Researcher: A phenylalanine on a helix lies at the heart of this site on YlxQ, a putative ribosomal protein from Spiroplasma. The target sequence is: MLQQKGYSYLGLAKKAGKLVTGALLLTAIKQQKIFLVLNSIDGGATQAKKYEQKCFYYHIPYFKCLEPTLTQQALGTDNVKTLGISDRHLAQSLLTLLTNQEE

The starting nanobody, numbered sequentially along its chain, is: QVQLVESGGGLVQAGGSLRLSCAASGFTGTIDIMGWYRQAPGKQRELVAAIYSDGSIYYADFVKGRFTISRGNAKNTVYLQMNSLSVEDTAVYYCATLISLRRSSLTRNYWGQGTQVTVSS

This is the structural model for those sequences.
Amino acid sequence: MLQQKGYSYLGLAKKAGKLVTGALLLTAIKQQKIFLVLNSIDGGATQAKKYEQKCFYYHIPYFKCLEPTLTQQALGTDNVKTLGISDRHLAQSLLTLLTNQEE
Amino acid sequence: QVQLVESGGGLVQAGGSLRLSCAASGFTGTIDIMGWYRQAPGKQRELVAAIYSDGSIYYADFVKGRFTISRGNAKNTVYLQMNSLSVEDTAVYYCATLISLRRSSLTRNYWGQGTQVTVSS
């Protein structure tokens, strides 16, 4: 799961206008504007598989790592299940954090 | 550590065939998607073929029936049989996967270092 420091990065991405969610995410992925996709750990729905397949198709790093309560606290009351990072540097910072956690 | 090792590349004359393989190791869990990308010098990386978790198979339009993707019996290995090769197929071919790790309950994608395919006329 994403560590607490990672939720701070999500808050920063949202404030900077670099966090994409909802209906806009698939379009932004197709436009190659997304550099990292994170999904909720409680996601098992058909829509979650769609993002997995799209990230595979567009060669985008993908992690199923978001805790729903911590995500809502970091982003407000958006009820976000899947999000994309549209800033390369913020995406790299999150990717580095997640890669270090795999051990 | 998750490791993806590609093999089977090399030099071949136009009209010839190659069989690429990729073995995934270093984890406990399941491989949900396996596939192949390629990148020619000066070109964008492009998906060649994939086997998705629902059993469906994707081939890019440029494949035109010449390539066949398959999984090994143990399901940690993917193959790409490439027939009727032409110079336009010259590229580095990368194995790519989506893996659900049992220990961390993490699902993420991985790809390998690539294997060179060179088609001479």

How do they meet?

Modeller: All structures and binding effects here are inferred by computation, not measured. That phenylalanine, target F56, is surrounded by binder I33, Y37, L47, A50 and A96. The binder's CDR3 runs along the target loop from I60 to C65, and its R108 forms a salt bridge with target E102. This design is the incumbent until a trial improves on it.

Researcher: What does N109G+Y110H do in CDR3?

Modeller: It is predicted to destabilize the complex greatly. Binder N109 hydrogen-bonds to the backbone of target I60 and Y62, while binder Y110 only grazes target E102. Glycine cannot supply those side-chain bonds, a plausible cause, but the mutant cannot be placed reliably.

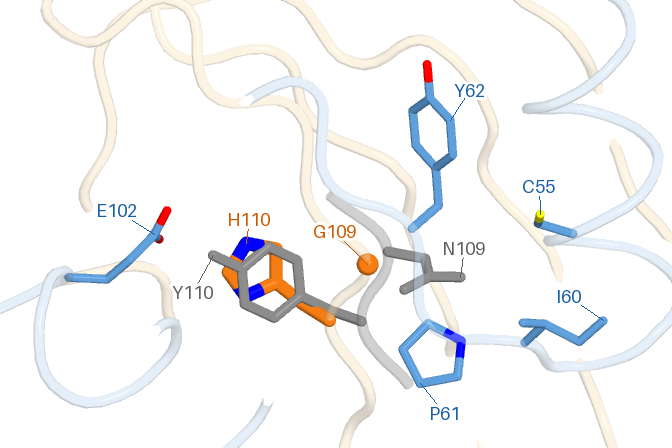
N109G+Y110H, with old side chains gray, new ones orange, and target C55, I60, P61, Y62 and E102 blue. In every panel, a dashed line is a polar contact in that particular model; the discussion ignores those that don't recur across predictions.

Researcher: And G35I+Y58W, in CDR1 and CDR2?

Modeller: The prediction hardly changes. Binder I35 reaches target F56, but binder I33 and Y37 lose touch with it, and W58 gives up the tyrosine's contact with target Y57. Gains and losses may cancel.

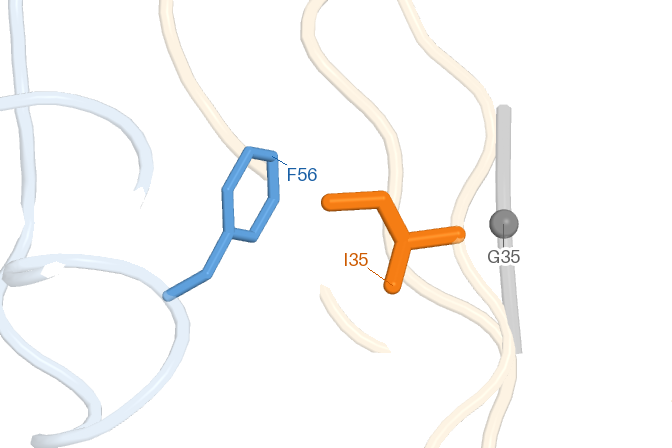
G35I beside target F56, with the old binder laid onto the new pose.

Researcher: What about Y58N+L98F, in CDR2 and CDR3?

Modeller: It scores below the incumbent. Binder F98 keeps leucine's contacts with target E52 and Y62 and adds C55 and F56, while binder N58 lets go of target Y57. CDR3 also loses some packing elsewhere, so neither mutation can be blamed alone.

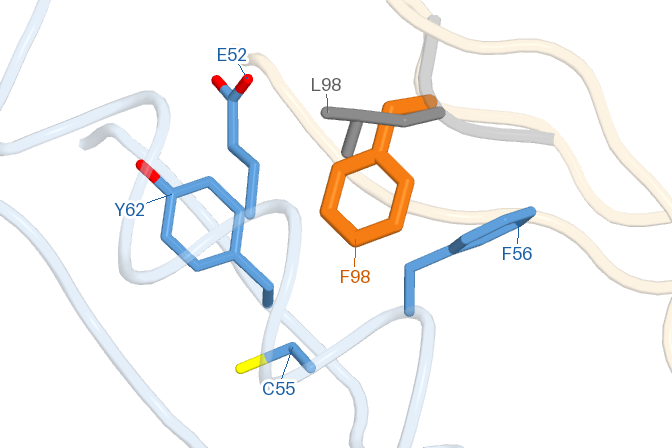
L98F among target E52, C55, F56 and Y62.

Researcher: How does L106I+N109T fare in CDR3?

Modeller: It scores about level. Binder I106 merely brushes target C65 and E102, against which leucine rests. Binder T109 still hydrogen-bonds to the backbone of target Y62, suggesting that another small polar residue can replace asparagine.

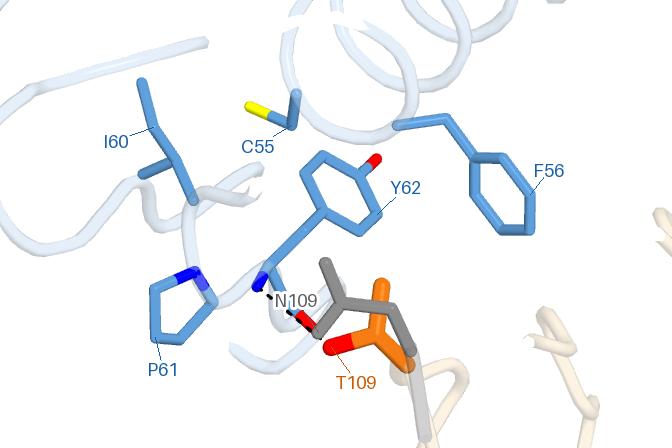
N109T near target C55, F56, I60, P61 and Y62.

Researcher: And R108M+N109V, in the same loop?

Modeller: This is expected to hurt badly. Methionine lacks the charge for the salt bridge to target E102, and valine, though shaped like threonine, has no hydroxyl to offer the target backbone. Either loss could matter, but no dependable pose emerges to check.

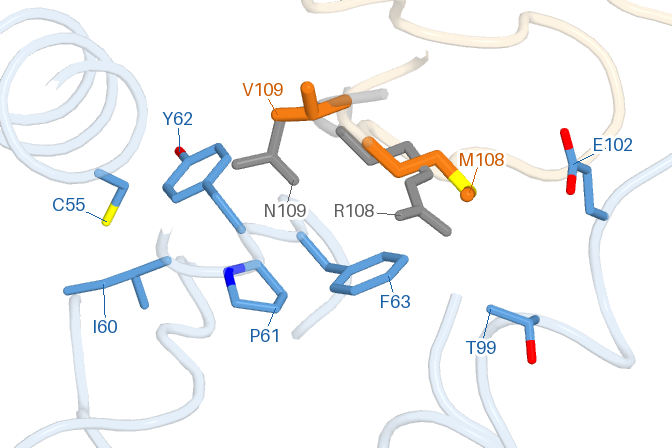
R108M+N109V near target I60, P61, Y62, F63 and E102.

Researcher: What does M34Q do in CDR1?

Modeller: Predicted affinity stays about the same. Methionine only skims target F56 and glutamine makes no lasting contact, so little seems at stake. The starting design remains the incumbent.

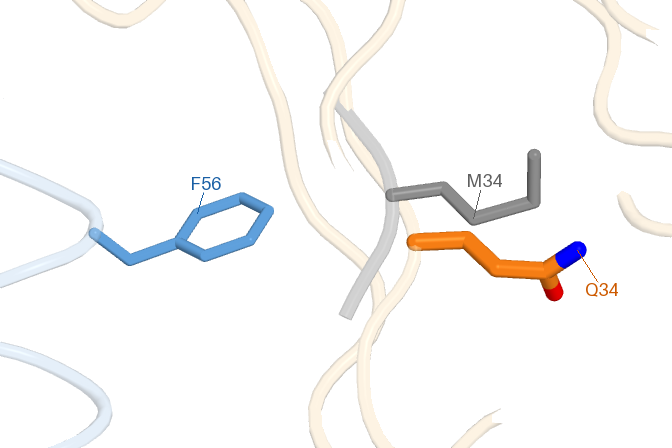
M34Q with target F56.

Researcher: What about D32R+L98F, in CDR1 and CDR3?

Modeller: The modelled interaction gets much stronger, and both mutations carry forward. Binder D32 has no stable partner, whereas R32 lies against target E52 and forms a salt bridge with it. Binder F98 again adds target C55 and F56 to its contacts. The pose shifts: binder S53 bonds to target E52, binder N109 to the backbone of target F56, and binder R45 leaves target H59. Since L98F also appears in a losing trial, the charge reversal is probably important.

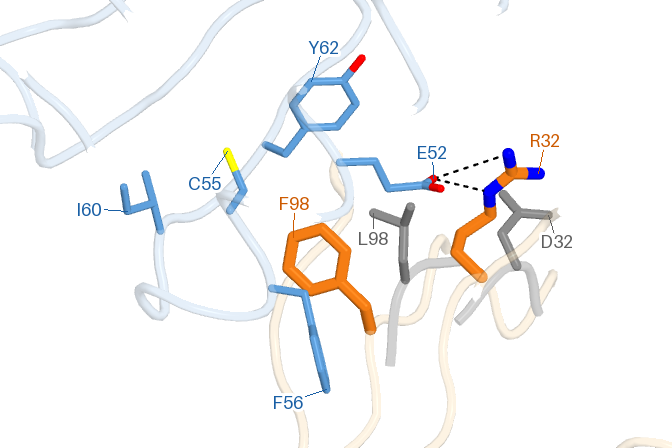
D32R+L98F with target E52, C55, F56, I60 and Y62.

Researcher: How does A96M+S105Y do in CDR3?

Modeller: It scores far below the new incumbent. Binder M96 touches target F56 as alanine does, and binder Y105 retains target F63 while adding a backbone bond to K64. These contacts do not explain the drop.

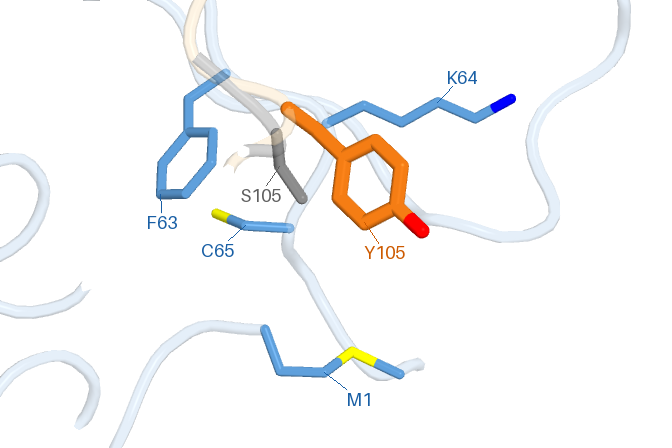
S105Y near target M1, F63, K64 and C65.

Researcher: And R103L+T107H, also in CDR3?

Modeller: The pair is expected to reduce affinity. Binder H107 preserves threonine's contacts with target Y62 and adds a hydrogen bond, while binder position 103 only grazes the target either way. Removing a positive charge near target E102 and E103 might matter, but the contacts give no clear cause.

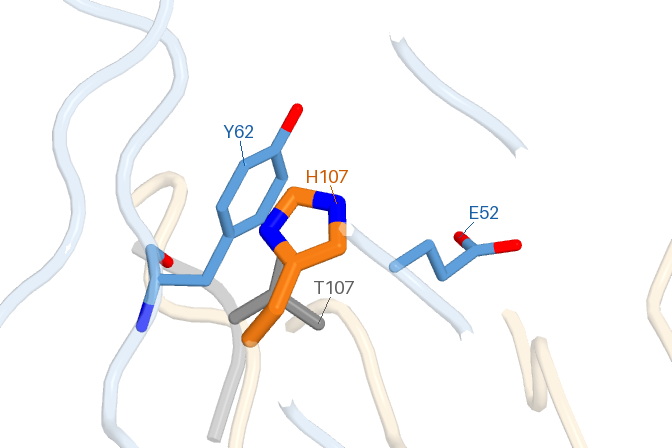
T107H beside target E52 and Y62.

Researcher: What does S105H do alone?

Modeller: It is predicted to make little difference and is not kept. Histidine rests against target F63 just as serine does, with no new partner.

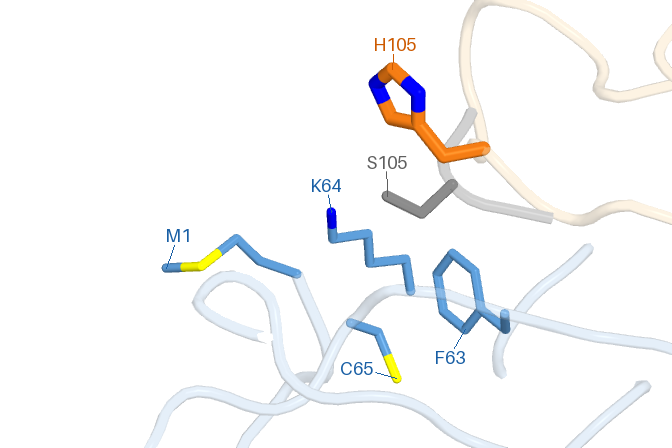
S105H near target M1, F63, K64 and C65.

Researcher: And R32N, in CDR1?

Modeller: The modelled interaction gets much weaker. Short, neutral asparagine scarcely reaches target E52, losing both the packing and the salt bridge. This single mutation isolates the value of binder R32.

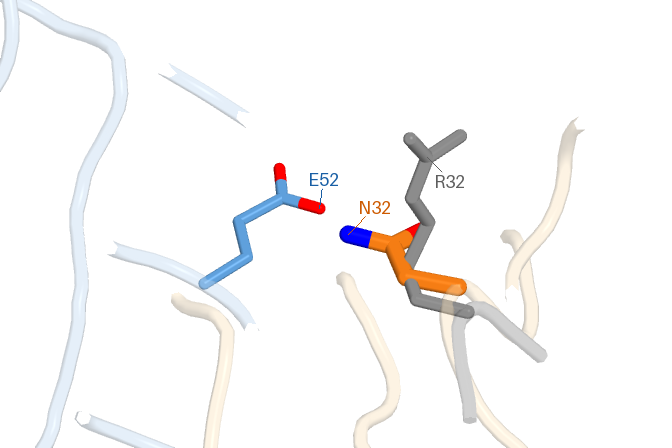
R32N beside target E52.

Researcher: What about R32L+T107E, in CDR1 and CDR3?

Modeller: It is predicted to destabilize the complex severely. Leucine loses the bridge to target E52, and binder E107 brings a negative charge near that same acid. The pose shifts, and the backbone bond from binder position 107 moves from target Y62 to K64. Lost attraction and added repulsion may both contribute.

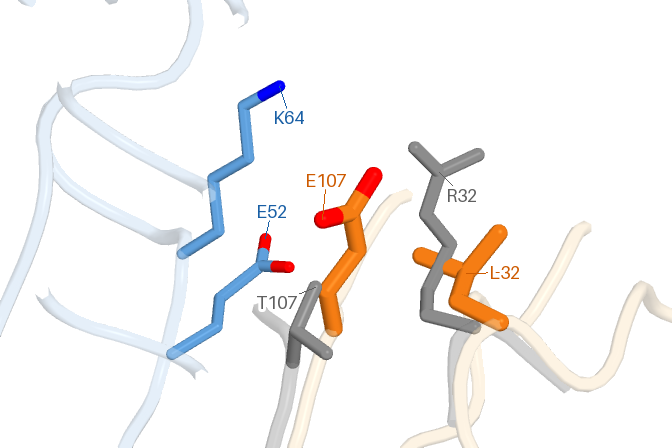
R32L+T107E with target E52 and K64, the old binder laid onto the new pose.

Researcher: How does L101G+S104G fare in CDR3?

Modeller: It is expected to enhance affinity and becomes the incumbent. Binder L101 has no consistent contact, and binder S104 touches and hydrogen-bonds to target E102. Now both glycines bond to E102 through their backbones. Binder R103 gains bonds to target Q101 and E102, and binder T28 to target E103. Glycine's flexibility may let the loop settle against the target's acidic end.

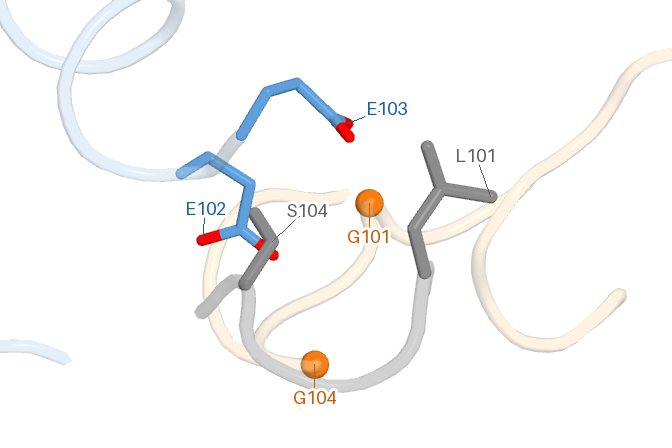
L101G+S104G near target E102 and E103.

Researcher: And F98L+S105G, in that loop?

Modeller: This scores far below the incumbent. Leucine at binder position 98 loses target C55 and F56, while binder G105 loses serine's contacts with target F63, K64 and E102. The pose shifts too. Both changes remove contacts, and the trial cannot divide the cost.

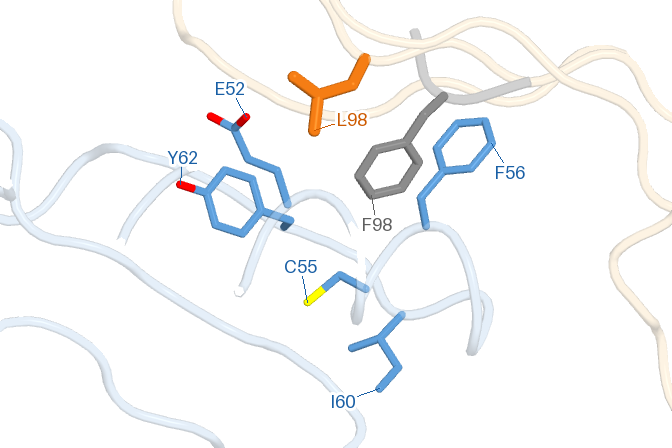
F98L among target E52, C55, F56, I60 and Y62.

Researcher: What does S105H do on this incumbent?

Modeller: Here it is expected to help, and it is kept. Histidine gives up serine's side-chain bond to target E102 but retains the backbone bonds and the contact with target F63. It also reaches target C65 and hydrogen-bonds to the backbone of target M1. The same mutation is neutral without the two glycines, so they may position the ring to find these partners.

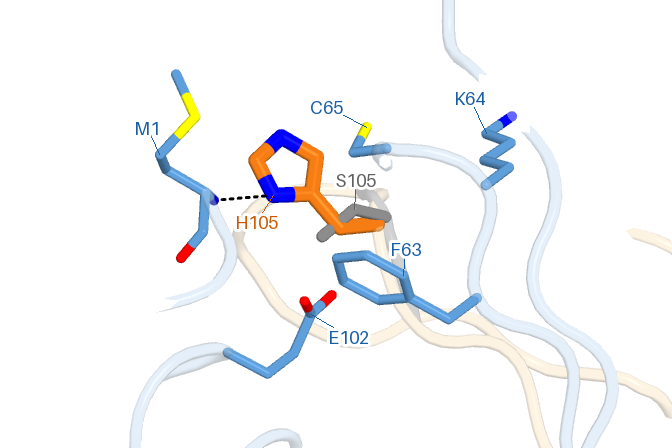
S105H with target M1, F63, K64, C65 and E102.

Researcher: What about T97R+N109L, in CDR3?

Modeller: The modelled interaction gets weaker. Binder position 97 only brushes target F56 either way. Binder L109 lies against target F56 and H59 but loses asparagine's bond to the F56 backbone. A preference for a hydrogen-bonding side chain fits the glycine, threonine and valine trials too, though none isolates this position.

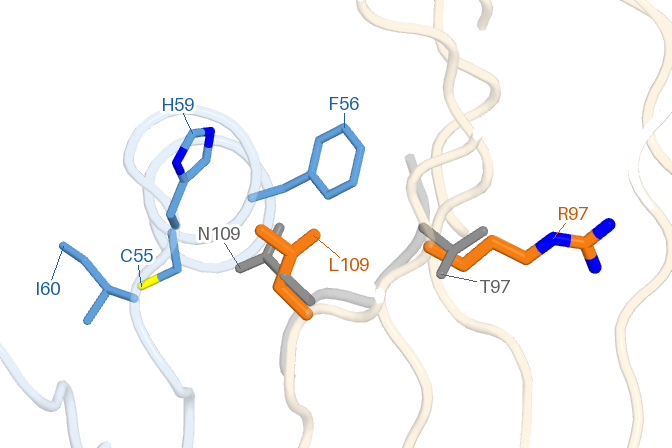
T97R+N109L near target C55, F56, H59 and I60.

Researcher: And G101A+R102H, also in CDR3?

Modeller: It is expected to reduce affinity sharply. Binder A101 touches target E102 without glycine's backbone bond, and binder H102 loses arginine's packing and hydrogen bonds with target E103. Binder T28 and R103 lose bonds as well, suggesting a wider loosening around the target's end.

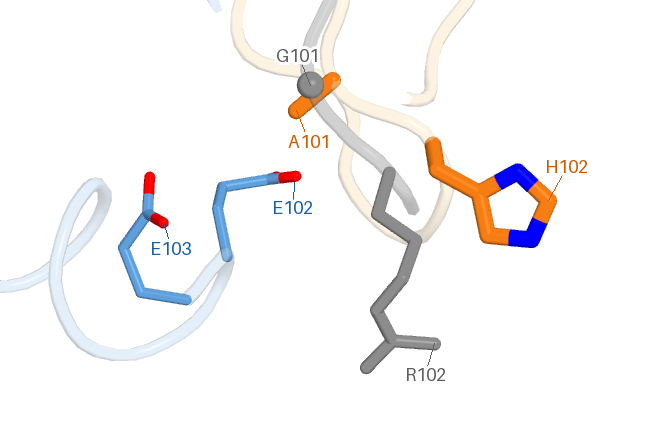
G101A+R102H beside target E102 and E103.

Researcher: Which design comes out best overall?

Modeller: The one carrying D32R+L98F+L101G+S104G+S105H, which scores far above the start and has a confidently predicted interface. Its sequence is: QVQLVESGGGLVQAGGSLRLSCAASGFTGTIRIMGWYRQAPGKQRELVAAIYSDGSIYYADFVKGRFTISRGNAKNTVYLQMNSLSVEDTAVYYCATFISGRRGHLTRNYWGQGTQVTVSS

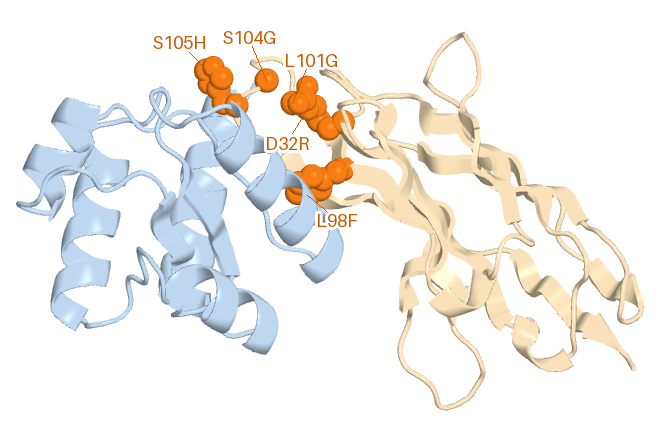
The final complex, target pale blue and binder pale orange, with side chains that differ from the start as orange spheres.

Researcher: What does this target want from a binder?

Modeller: The predictions favor a long, positive side chain at binder position 32, facing target E52. They also favor hydrophobic cover over target F56 from binder I33, L47, A96 and an aromatic F98, although F98 is never tested alone. Near the target's acidic end, they favor glycines at binder positions 101 and 104 with arginines between them. In that setting, histidine suits binder position 105, against target M1, F63 and C65. A small polar residue appears to suit binder position 109, where it can bond to the target backbone.

They argue against a neutral residue at binder position 32 and, less certainly because the mutations come paired, against an acid at 107, a nonpolar side chain at 109, or replacing G101 and R102. Added bulk alone is no guarantee of a better prediction, even when it adds contacts.